Client: Which surface does this minibinder cover on its target, PTS sugar transporter subunit IIB?

Target: MVTIRLFCAAGMSTSLLVNKMKEAATKKGIEADIAAFPEGQMHEHLEGVNVALLGPQVGYRLGAAKEICGPKGVPVDVIPMVDYGMMNGEKVLDFALKLAGK

Starting binder: SDDDVDSKVRFFRRWIRRLRRAVRDEDDEEARFLMDLAPLIYQTGLKLLRRAIRRGDDEAARRLLRVLKELIREVVRYFVERRRRRR

A model of the two together, with the target as the first chain:
Amino acid sequence: MVTIRLFCAAGMSTSLLVNKMKEAATKKGIEADIAAFPEGQMHEHLEGVNVALLGPQVGYRLGAAKEICGPKGVPVDVIPMVDYGMMNGEKVLDFALKLAGK
Amino acid sequence: SDDDVDSKVRFFRRWIRRLRRAVRDEDDEEARFLMDLAPLIYQTGLKLLRRAIRRGDDEAARRLLRVLKELIREVVRYFVERRRRRR
């Protein structure tokens, strides 16, 4: 089981991306717990998390996110703009898994 | 280089077509999603344009400038259309 958390600017499109990532995980036979939250709530949603992803709109916050995630042993990086904009759930999932060391 | 510019220009043009379509079809959810990306797309395009200019790559610079102008035009159209519909 891999626990993945997306931290984005609020929006309806985040739910669709999460669903596409879940579909990709099912196709790969991977058990994944995938959820998205507003970026400002990051400190509340890192317990048990294997990897954190920032939406590209809040990519400027990556430094701050590393300060929050680093002490908890949670790798964090920014979702590539093209993959996010195209709602490519498989590529975003692969990005998360690689970052998590899986 | 040219492949990186090519792939980004293709993405920007697809984004522009999606926004134009969303505005035309009054697909507010899609239009808002696309508009949330607009500042990032614009900043990315400017960064690539500056790089192309520094390298003397006139063809890449012209292609990037053209797509950035079109992006601004479609963003303006989005706000004009929203104002018209609020009446």
């Amino acid at each position: 089981m891999v626990t993945i958390r997306l931290f984005c600017a609020a929006g309806m499109s985040t739910s669709l991306l999460v669903n596409k990532m879940k579909e990709a995980a099912t196709k790969k036979g991977i058990e994944a717990d995938i959820a998205a939250f507003p970026e400002g709530q990051m400190h509340e949603h890192l317990e048990g998390v294997n990897v954190a992803l920032l939406g590209p709109q809040v990519g400027y916050r990556l430094g701050a996110a590393k300060e929050i995630c680093g002490p908890k042993g949670v790798p964090v990086d920014v979702i590539p703009m093209v993959d996010y904009g195209m709602m490519n759930g498989e590529k975003v999932l692969d990005f998360a898994l690689k970052l998590a060391g899986k | 280089s040219d492949d990186d510019v090519d792939s980004k220009v293709r993405f920007f043009r697809r984004w522009i077509r999606r926004l134009r379509r969303a505005v035309r079809d009054e697909d507010d959810e899609e239009a808002r999603f696309l508009m949330d990306l607009a500042p990032l797309i614009y900043q990315t395009g400017l960064k690539l344009l500056r790089r192309a200019i520094r390298r003397g790559d006139d063809e890449a610079a012209r292609r990037l400038l053209r797509v950035l102008k079109e992006l601004i035009r479609e963003v303006v159209r989005y706000f004009v259309e929203r104002r018209r519909r609020r009446r």

Consultant: A largely hydrophobic patch around the target's Pro56, Met81, Val82, Tyr84, Met86 and Met87, which the binder meets with its first two helices. All structures and binding outcomes here are computed, not measured. Each mutant is compared with the parent, the best design so far.

Client: Would leucine in place of Lys8, with tyrosine in place of Leu40, help or hurt?

Consultant: Hurt, by prediction. Lys8 lies against the target's Met81 and Val82, and Leu40 against its Pro56 and Met81. The mutant cannot be placed reliably, so neither mutation can be singled out.

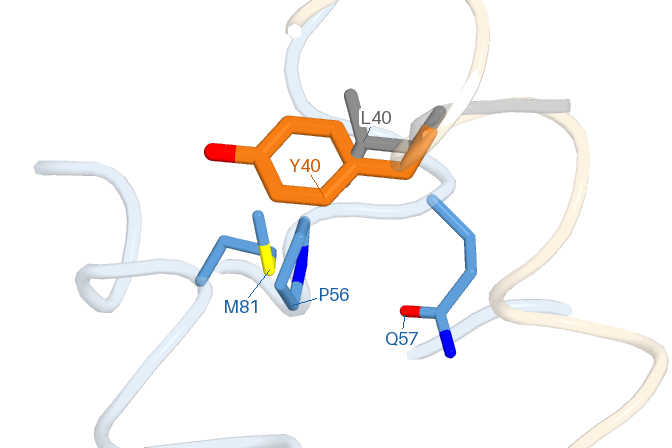
Tyrosine (orange) in place of Leu40 (gray), with target Pro56, Gln57 and Met81 (blue). Each close-up shows one of several predicted models, with close polar atoms joined by dashes; only those that persist from model to model count as bonds in the text.

Client: Do asparagine in place of Arg18, lysine in place of Leu37 and isoleucine in place of Leu40 gain affinity?

Consultant: No, predicted affinity falls, and the binding mode is uncertain. Arg18 hydrogen-bonds to the target's Gly85 backbone, and Leu37 touches its Tyr84. Losing that bond or burying a charge could be costly.

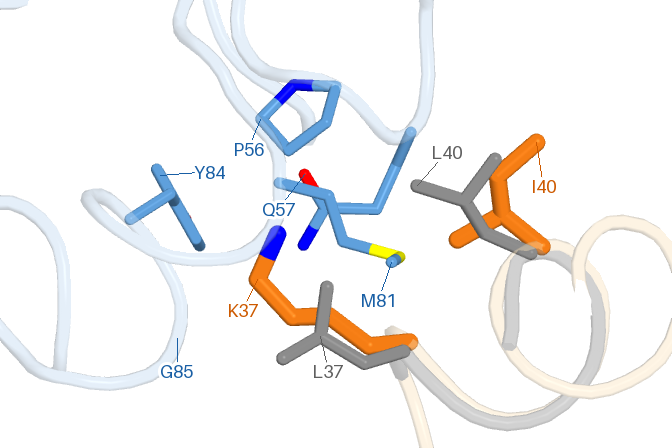
Isoleucine for Leu40 and lysine for Leu37, overlaid on the parent's pose near target Pro56, Met81 and Tyr84.

Client: Can I order isoleucine in place of Leu65 and alanine in place of Val75 without losing binding?

Consultant: Yes, binding is expected to hold steady. Both sit in the third helix, with no lasting target contact before or after. The parent stays.

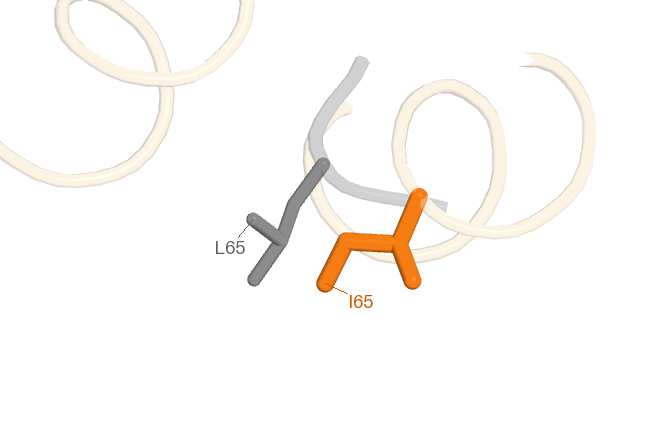
Isoleucine for Leu65, with no target residue nearby.

Client: Would glutamate in place of Asp6, lysine in place of Ile16 and leucine in place of Arg63 help or hurt?

Consultant: Hurt, the prediction says, though it offers no trustworthy complex. None of the original residues steadily touches the target, so contacts don't explain this.

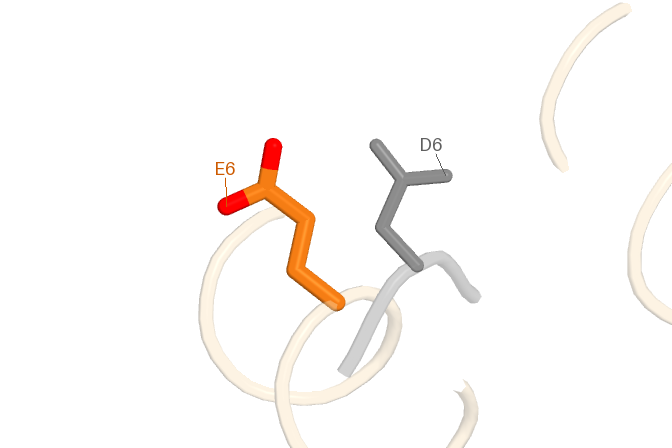
Glutamate for Asp6, with no target residue nearby.

Client: Is affinity raised by glutamate in place of Phe33, phenylalanine in place of Leu37 and aspartate in place of Arg54?

Consultant: No, computed affinity drops. Phe33 rests on the target's Tyr84 and Met87, Leu37 shares that tyrosine, and Arg54 has no regular partner. The new contacts are uncertain, but a carboxylate probably suits this greasy spot poorly.

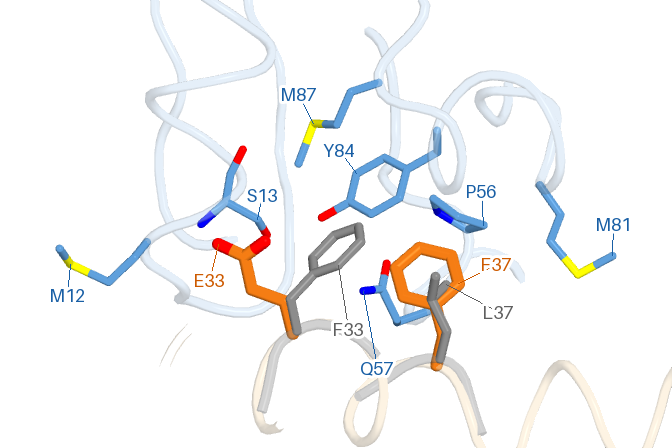
Phenylalanine for Leu37 and glutamate for Phe33, overlaid on the parent's pose near target Tyr84 and Met87.

Client: Can I order phenylalanine in place of Trp15 without worrying about binding?

Consultant: Yes, predicted binding improves greatly, making this the new parent. Trp15, in the first helix, has no steady target contact, whereas phenylalanine reaches the target's Met86. The binder's Arg18 moves its backbone hydrogen bond from target Gly85 to Met86 and also meets Met87. Binder Glu29 picks up target Leu16, while Lys8 loses its contacts. The smaller ring may let the binder settle differently.

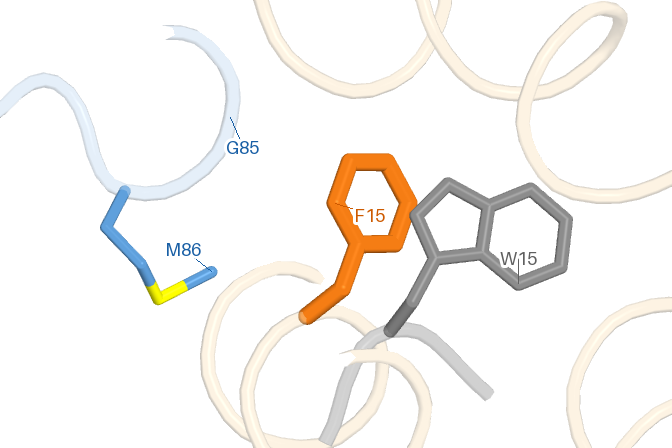
Phenylalanine for Trp15, beside target Gly85 and Met86.

Client: Would valine in place of Ile16, phenylalanine in place of Leu37 and tyrosine in place of Leu40 help or hurt?

Consultant: Help, as modelled, and all three carry forward. On the second helix, Leu37 touches the target's Gln57 and Tyr84; phenylalanine adds its Pro56, Met81 and Gly85. Tyr40 keeps leucine's partners, and position 16 stays outside the interface. Binder Lys8 regains target Met81 as Ile41 loses it, and Phe15 leaves target Met86. Broader packing at 37 is a plausible cause, though not isolated. Both aromatics also appear in earlier, poorer mutants, so context seems to matter.

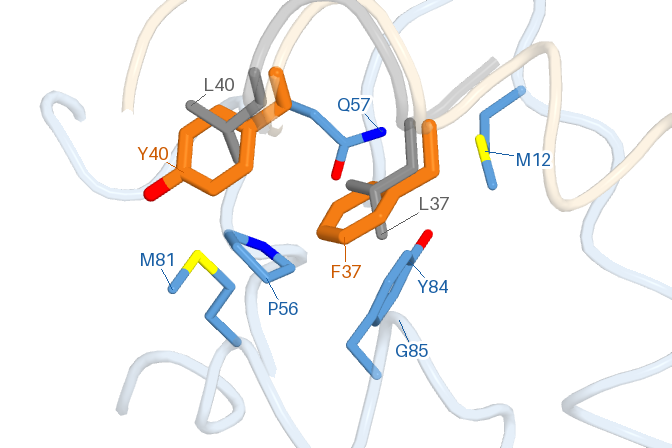
Phenylalanine for Leu37 and tyrosine for Leu40, with target Pro56, Gln57, Met81 and Tyr84.

Client: Do leucine in place of Phe11, aspartate in place of Glu29 and methionine in place of Phe33 gain affinity?

Consultant: No, predicted affinity falls sharply, with no dependable placement. Phe11 covers the target's Met81, Val82 and Met86, Glu29 hydrogen-bonds to its Ser15, and Phe33 spans its Met12, Leu17, Tyr84 and Met87. Hydrophobicity alone may not replace those rings, and aspartate may fall short of the serine.

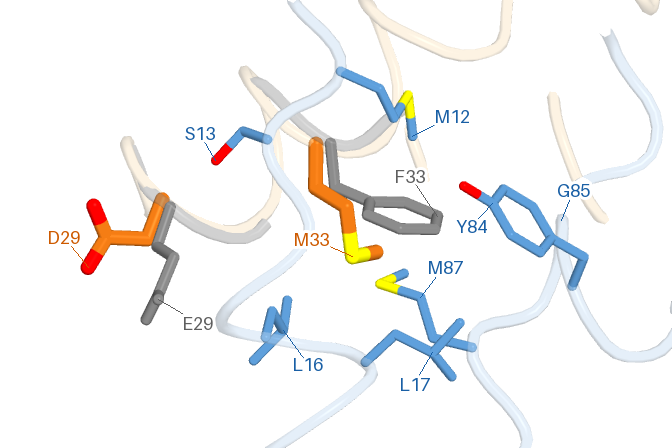
Methionine for Phe33 and aspartate for Glu29, overlaid on the parent's pose near target Met12, Leu16 and Tyr84.

Client: Can I safely order valine in place of Glu30 and alanine in place of Arg86?

Consultant: Yes, binding is predicted to improve, and this becomes the parent. Valine keeps glutamate's contacts with the target's Leu16 and Met87, and probably suits those nonpolar neighbours better. Binder Phe33 gains target Leu16, and Asp36 hydrogen-bonds to target Ser13. Arg18 loses its backbone bond but escapes the like charge of target Lys20. Binder position 86 makes no steady contact, though it could still contribute.

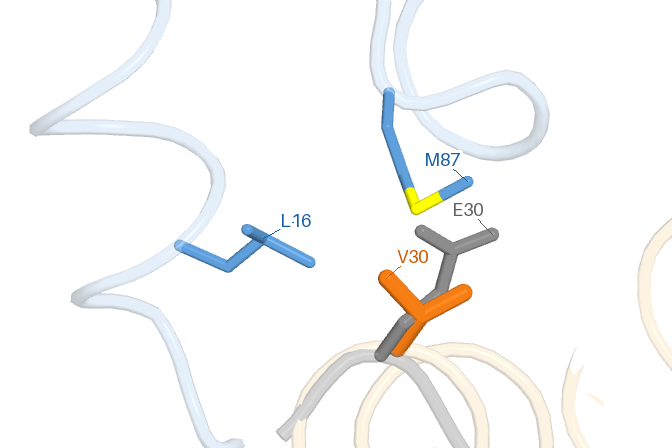
Valine for Glu30, beside target Leu16 and Met87.

Client: Would arginine in place of Asp6, leucine in place of Lys8 and alanine in place of Val75 help or hurt?

Consultant: Neither, really, in the prediction, so the parent stays. Lys8 leans on the target's Met81, which leucine only grazes. The other positions remain off the interface.

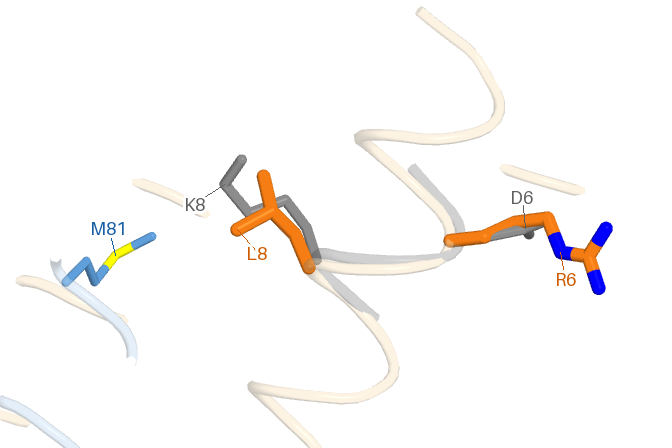
Leucine for Lys8 and arginine for Asp6, with target Met81.

Client: Does affinity rise with isoleucine in place of Phe11, valine in place of Leu34 and tryptophan in place of Phe37?

Consultant: No, modelled affinity is much lower, and the arrangement is unclear. All three original residues contact target methionines, with Leu34 on Met87. Smaller side chains might leave gaps, while tryptophan might crowd its site.

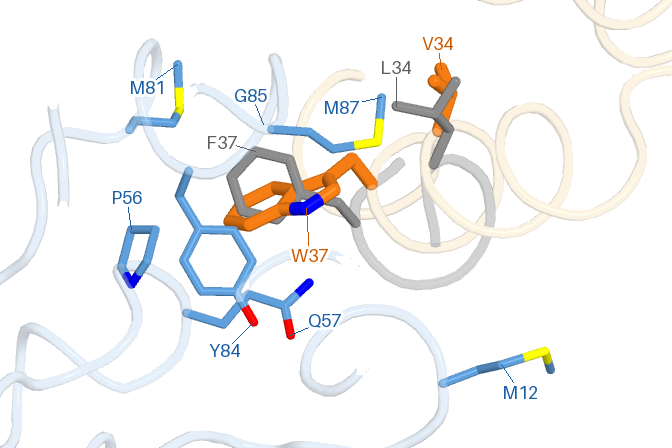
Tryptophan for Phe37 and valine for Leu34, with target Met81, Tyr84 and Met87.

Client: Can I order glutamate in place of Phe11 and arginine in place of Tyr40 without losing binding?

Consultant: No, expect a steep drop. Both rings lie against the target's Met81, with Tyr40 also on its Pro56 and Gln57. No convincing complex emerges, but charges presumably fit this patch badly.

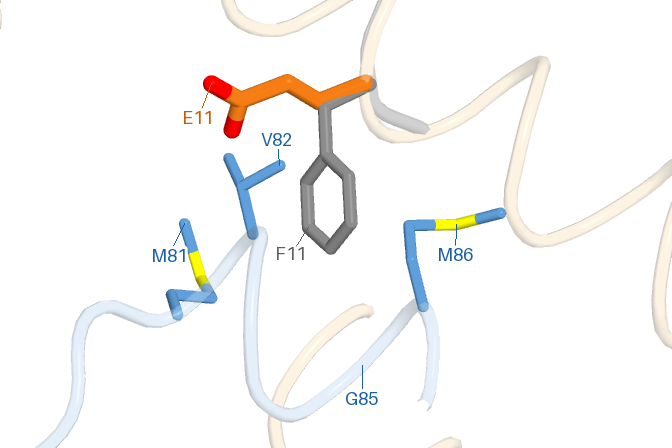
Glutamate for Phe11, overlaid on the parent's pose near target Met81, Val82 and Met86.

Client: Would arginine in place of Asp4 and glutamate in place of Asp25 help or hurt?

Consultant: Neither, by prediction, and they are not kept. These first-helix positions hold no stable target contact in either version.

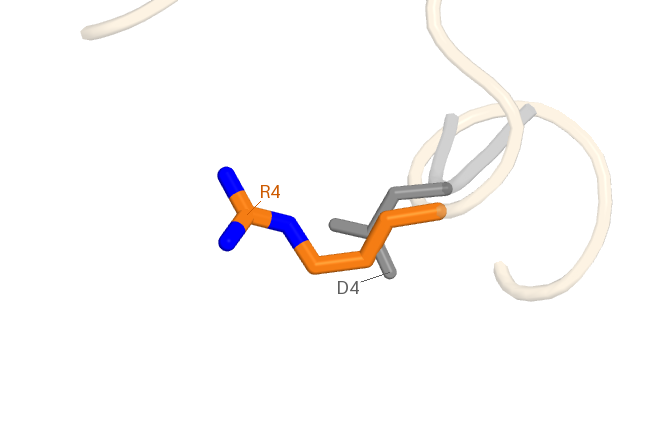
Arginine for Asp4, with no target residue nearby.

Client: Is leucine in place of Lys8, with just alanine in place of Val75, a gain in affinity?

Consultant: No, computed affinity is about unchanged, and the parent stays. Leucine again only brushes the target's Met81, suggesting that lysine's contact there matters little.

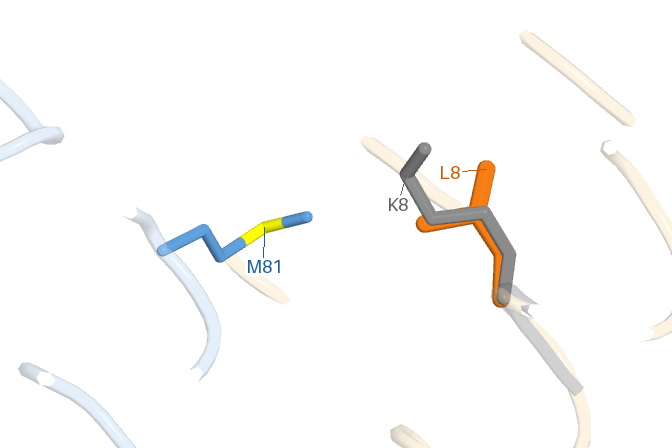
Leucine for Lys8, beside target Met81.

Client: Can I safely order valine in place of Arg32, alanine in place of Phe33 and histidine in place of Phe37?

Consultant: No, predicted binding drops heavily, and the new contacts are in doubt. Valine's side chain cannot reproduce Arg32's hydrogen bond to target Ser13. Both phenylalanines meet target Tyr84, where tiny alanine and more polar histidine probably pack less well.

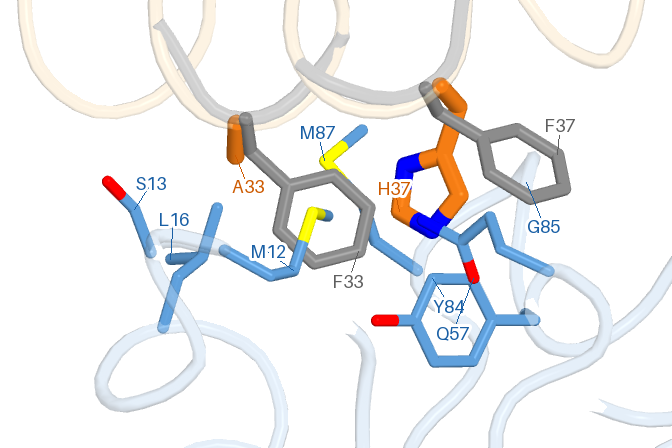
Histidine for Phe37 and alanine for Phe33, overlaid on the parent's pose near target Met12, Tyr84 and Met87.

Client: Would tyrosine in place of Arg32, aspartate in place of Phe33 and histidine in place of Tyr40 help or hurt?

Consultant: Hurt badly, as predicted, with no secure binding geometry. Aspartate would put charge where Phe33 nestles among the target's Met12, Leu16 and Leu17. The bond to target Ser13 and Tyr40's packing may suffer too.

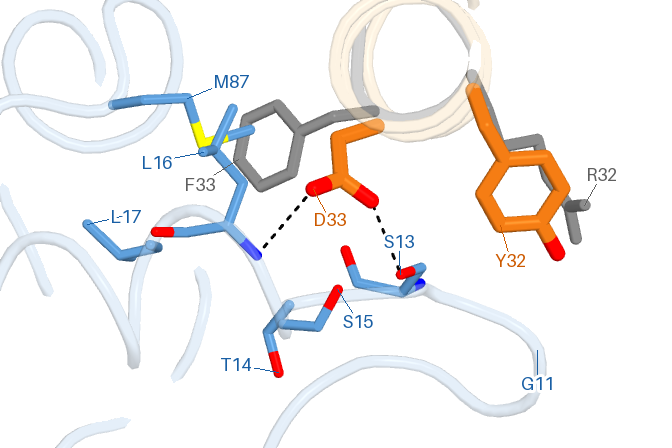
Aspartate for Phe33 and tyrosine for Arg32, with target Ser13, Leu16, Leu17 and Met87.

Client: Do glutamate in place of Val30 and leucine in place of both Phe37 and Tyr40 gain affinity?

Consultant: No, predicted affinity is far lower. Glu30 keeps the target's Met87 but loses its Leu16, and Leu37 retains only its Gln57 and Tyr84. Leu40 keeps tyrosine's partners. Binder Lys8 and Phe33 also let go of target Met81 and Leu16, respectively. Thinner hydrophobic coverage is the likely reason.

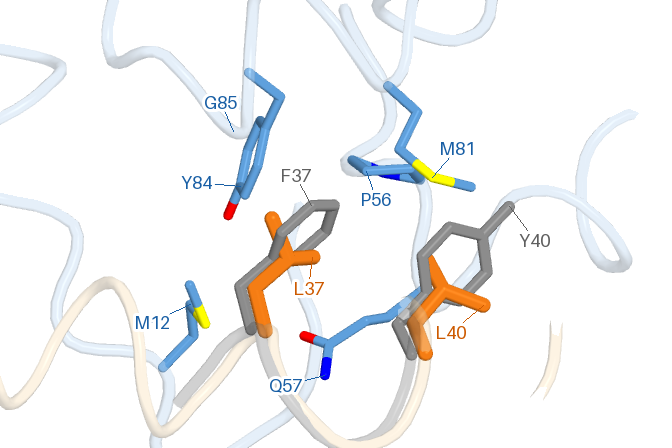
Leucine for both Phe37 and Tyr40, with target Pro56, Gln57, Met81 and Tyr84.

Client: Which design is best overall?

Consultant: The one carrying Phe15, Val16, Val30, Phe37, Tyr40 and Ala86. It is predicted to bind far better than the start, with a confidently modelled interface.

Final binder: SDDDVDSKVRFFRRFVRRLRRAVRDEDDEVARFLMDFAPYIYQTGLKLLRRAIRRGDDEAARRLLRVLKELIREVVRYFVERRRRAR

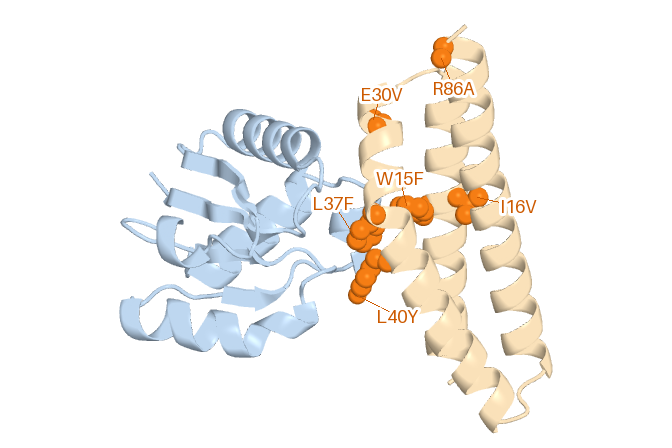
The final complex, with the target pale blue, the binder pale orange and side chains that differ from the start as orange spheres.

Client: So what does this target want from a binder?

Consultant: The predictions favor aromatic rings over its methionine-rich surface: Phe11 on the target's Met81, Val82 and Met86; Phe33 among its Met12, Leu16, Leu17, Tyr84 and Met87; and Phe37 and Tyr40 over its Pro56, Gln57 and Met81. They prefer phenylalanine to tryptophan at binder position 15, the only mutation tested alone. A small nonpolar residue seems to suit position 30, while Arg32 and Asp36 supply hydrogen bonds to target Ser13. Judging from combined mutations, they disfavor charged or smaller side chains at binder positions 11, 33, 37 and 40.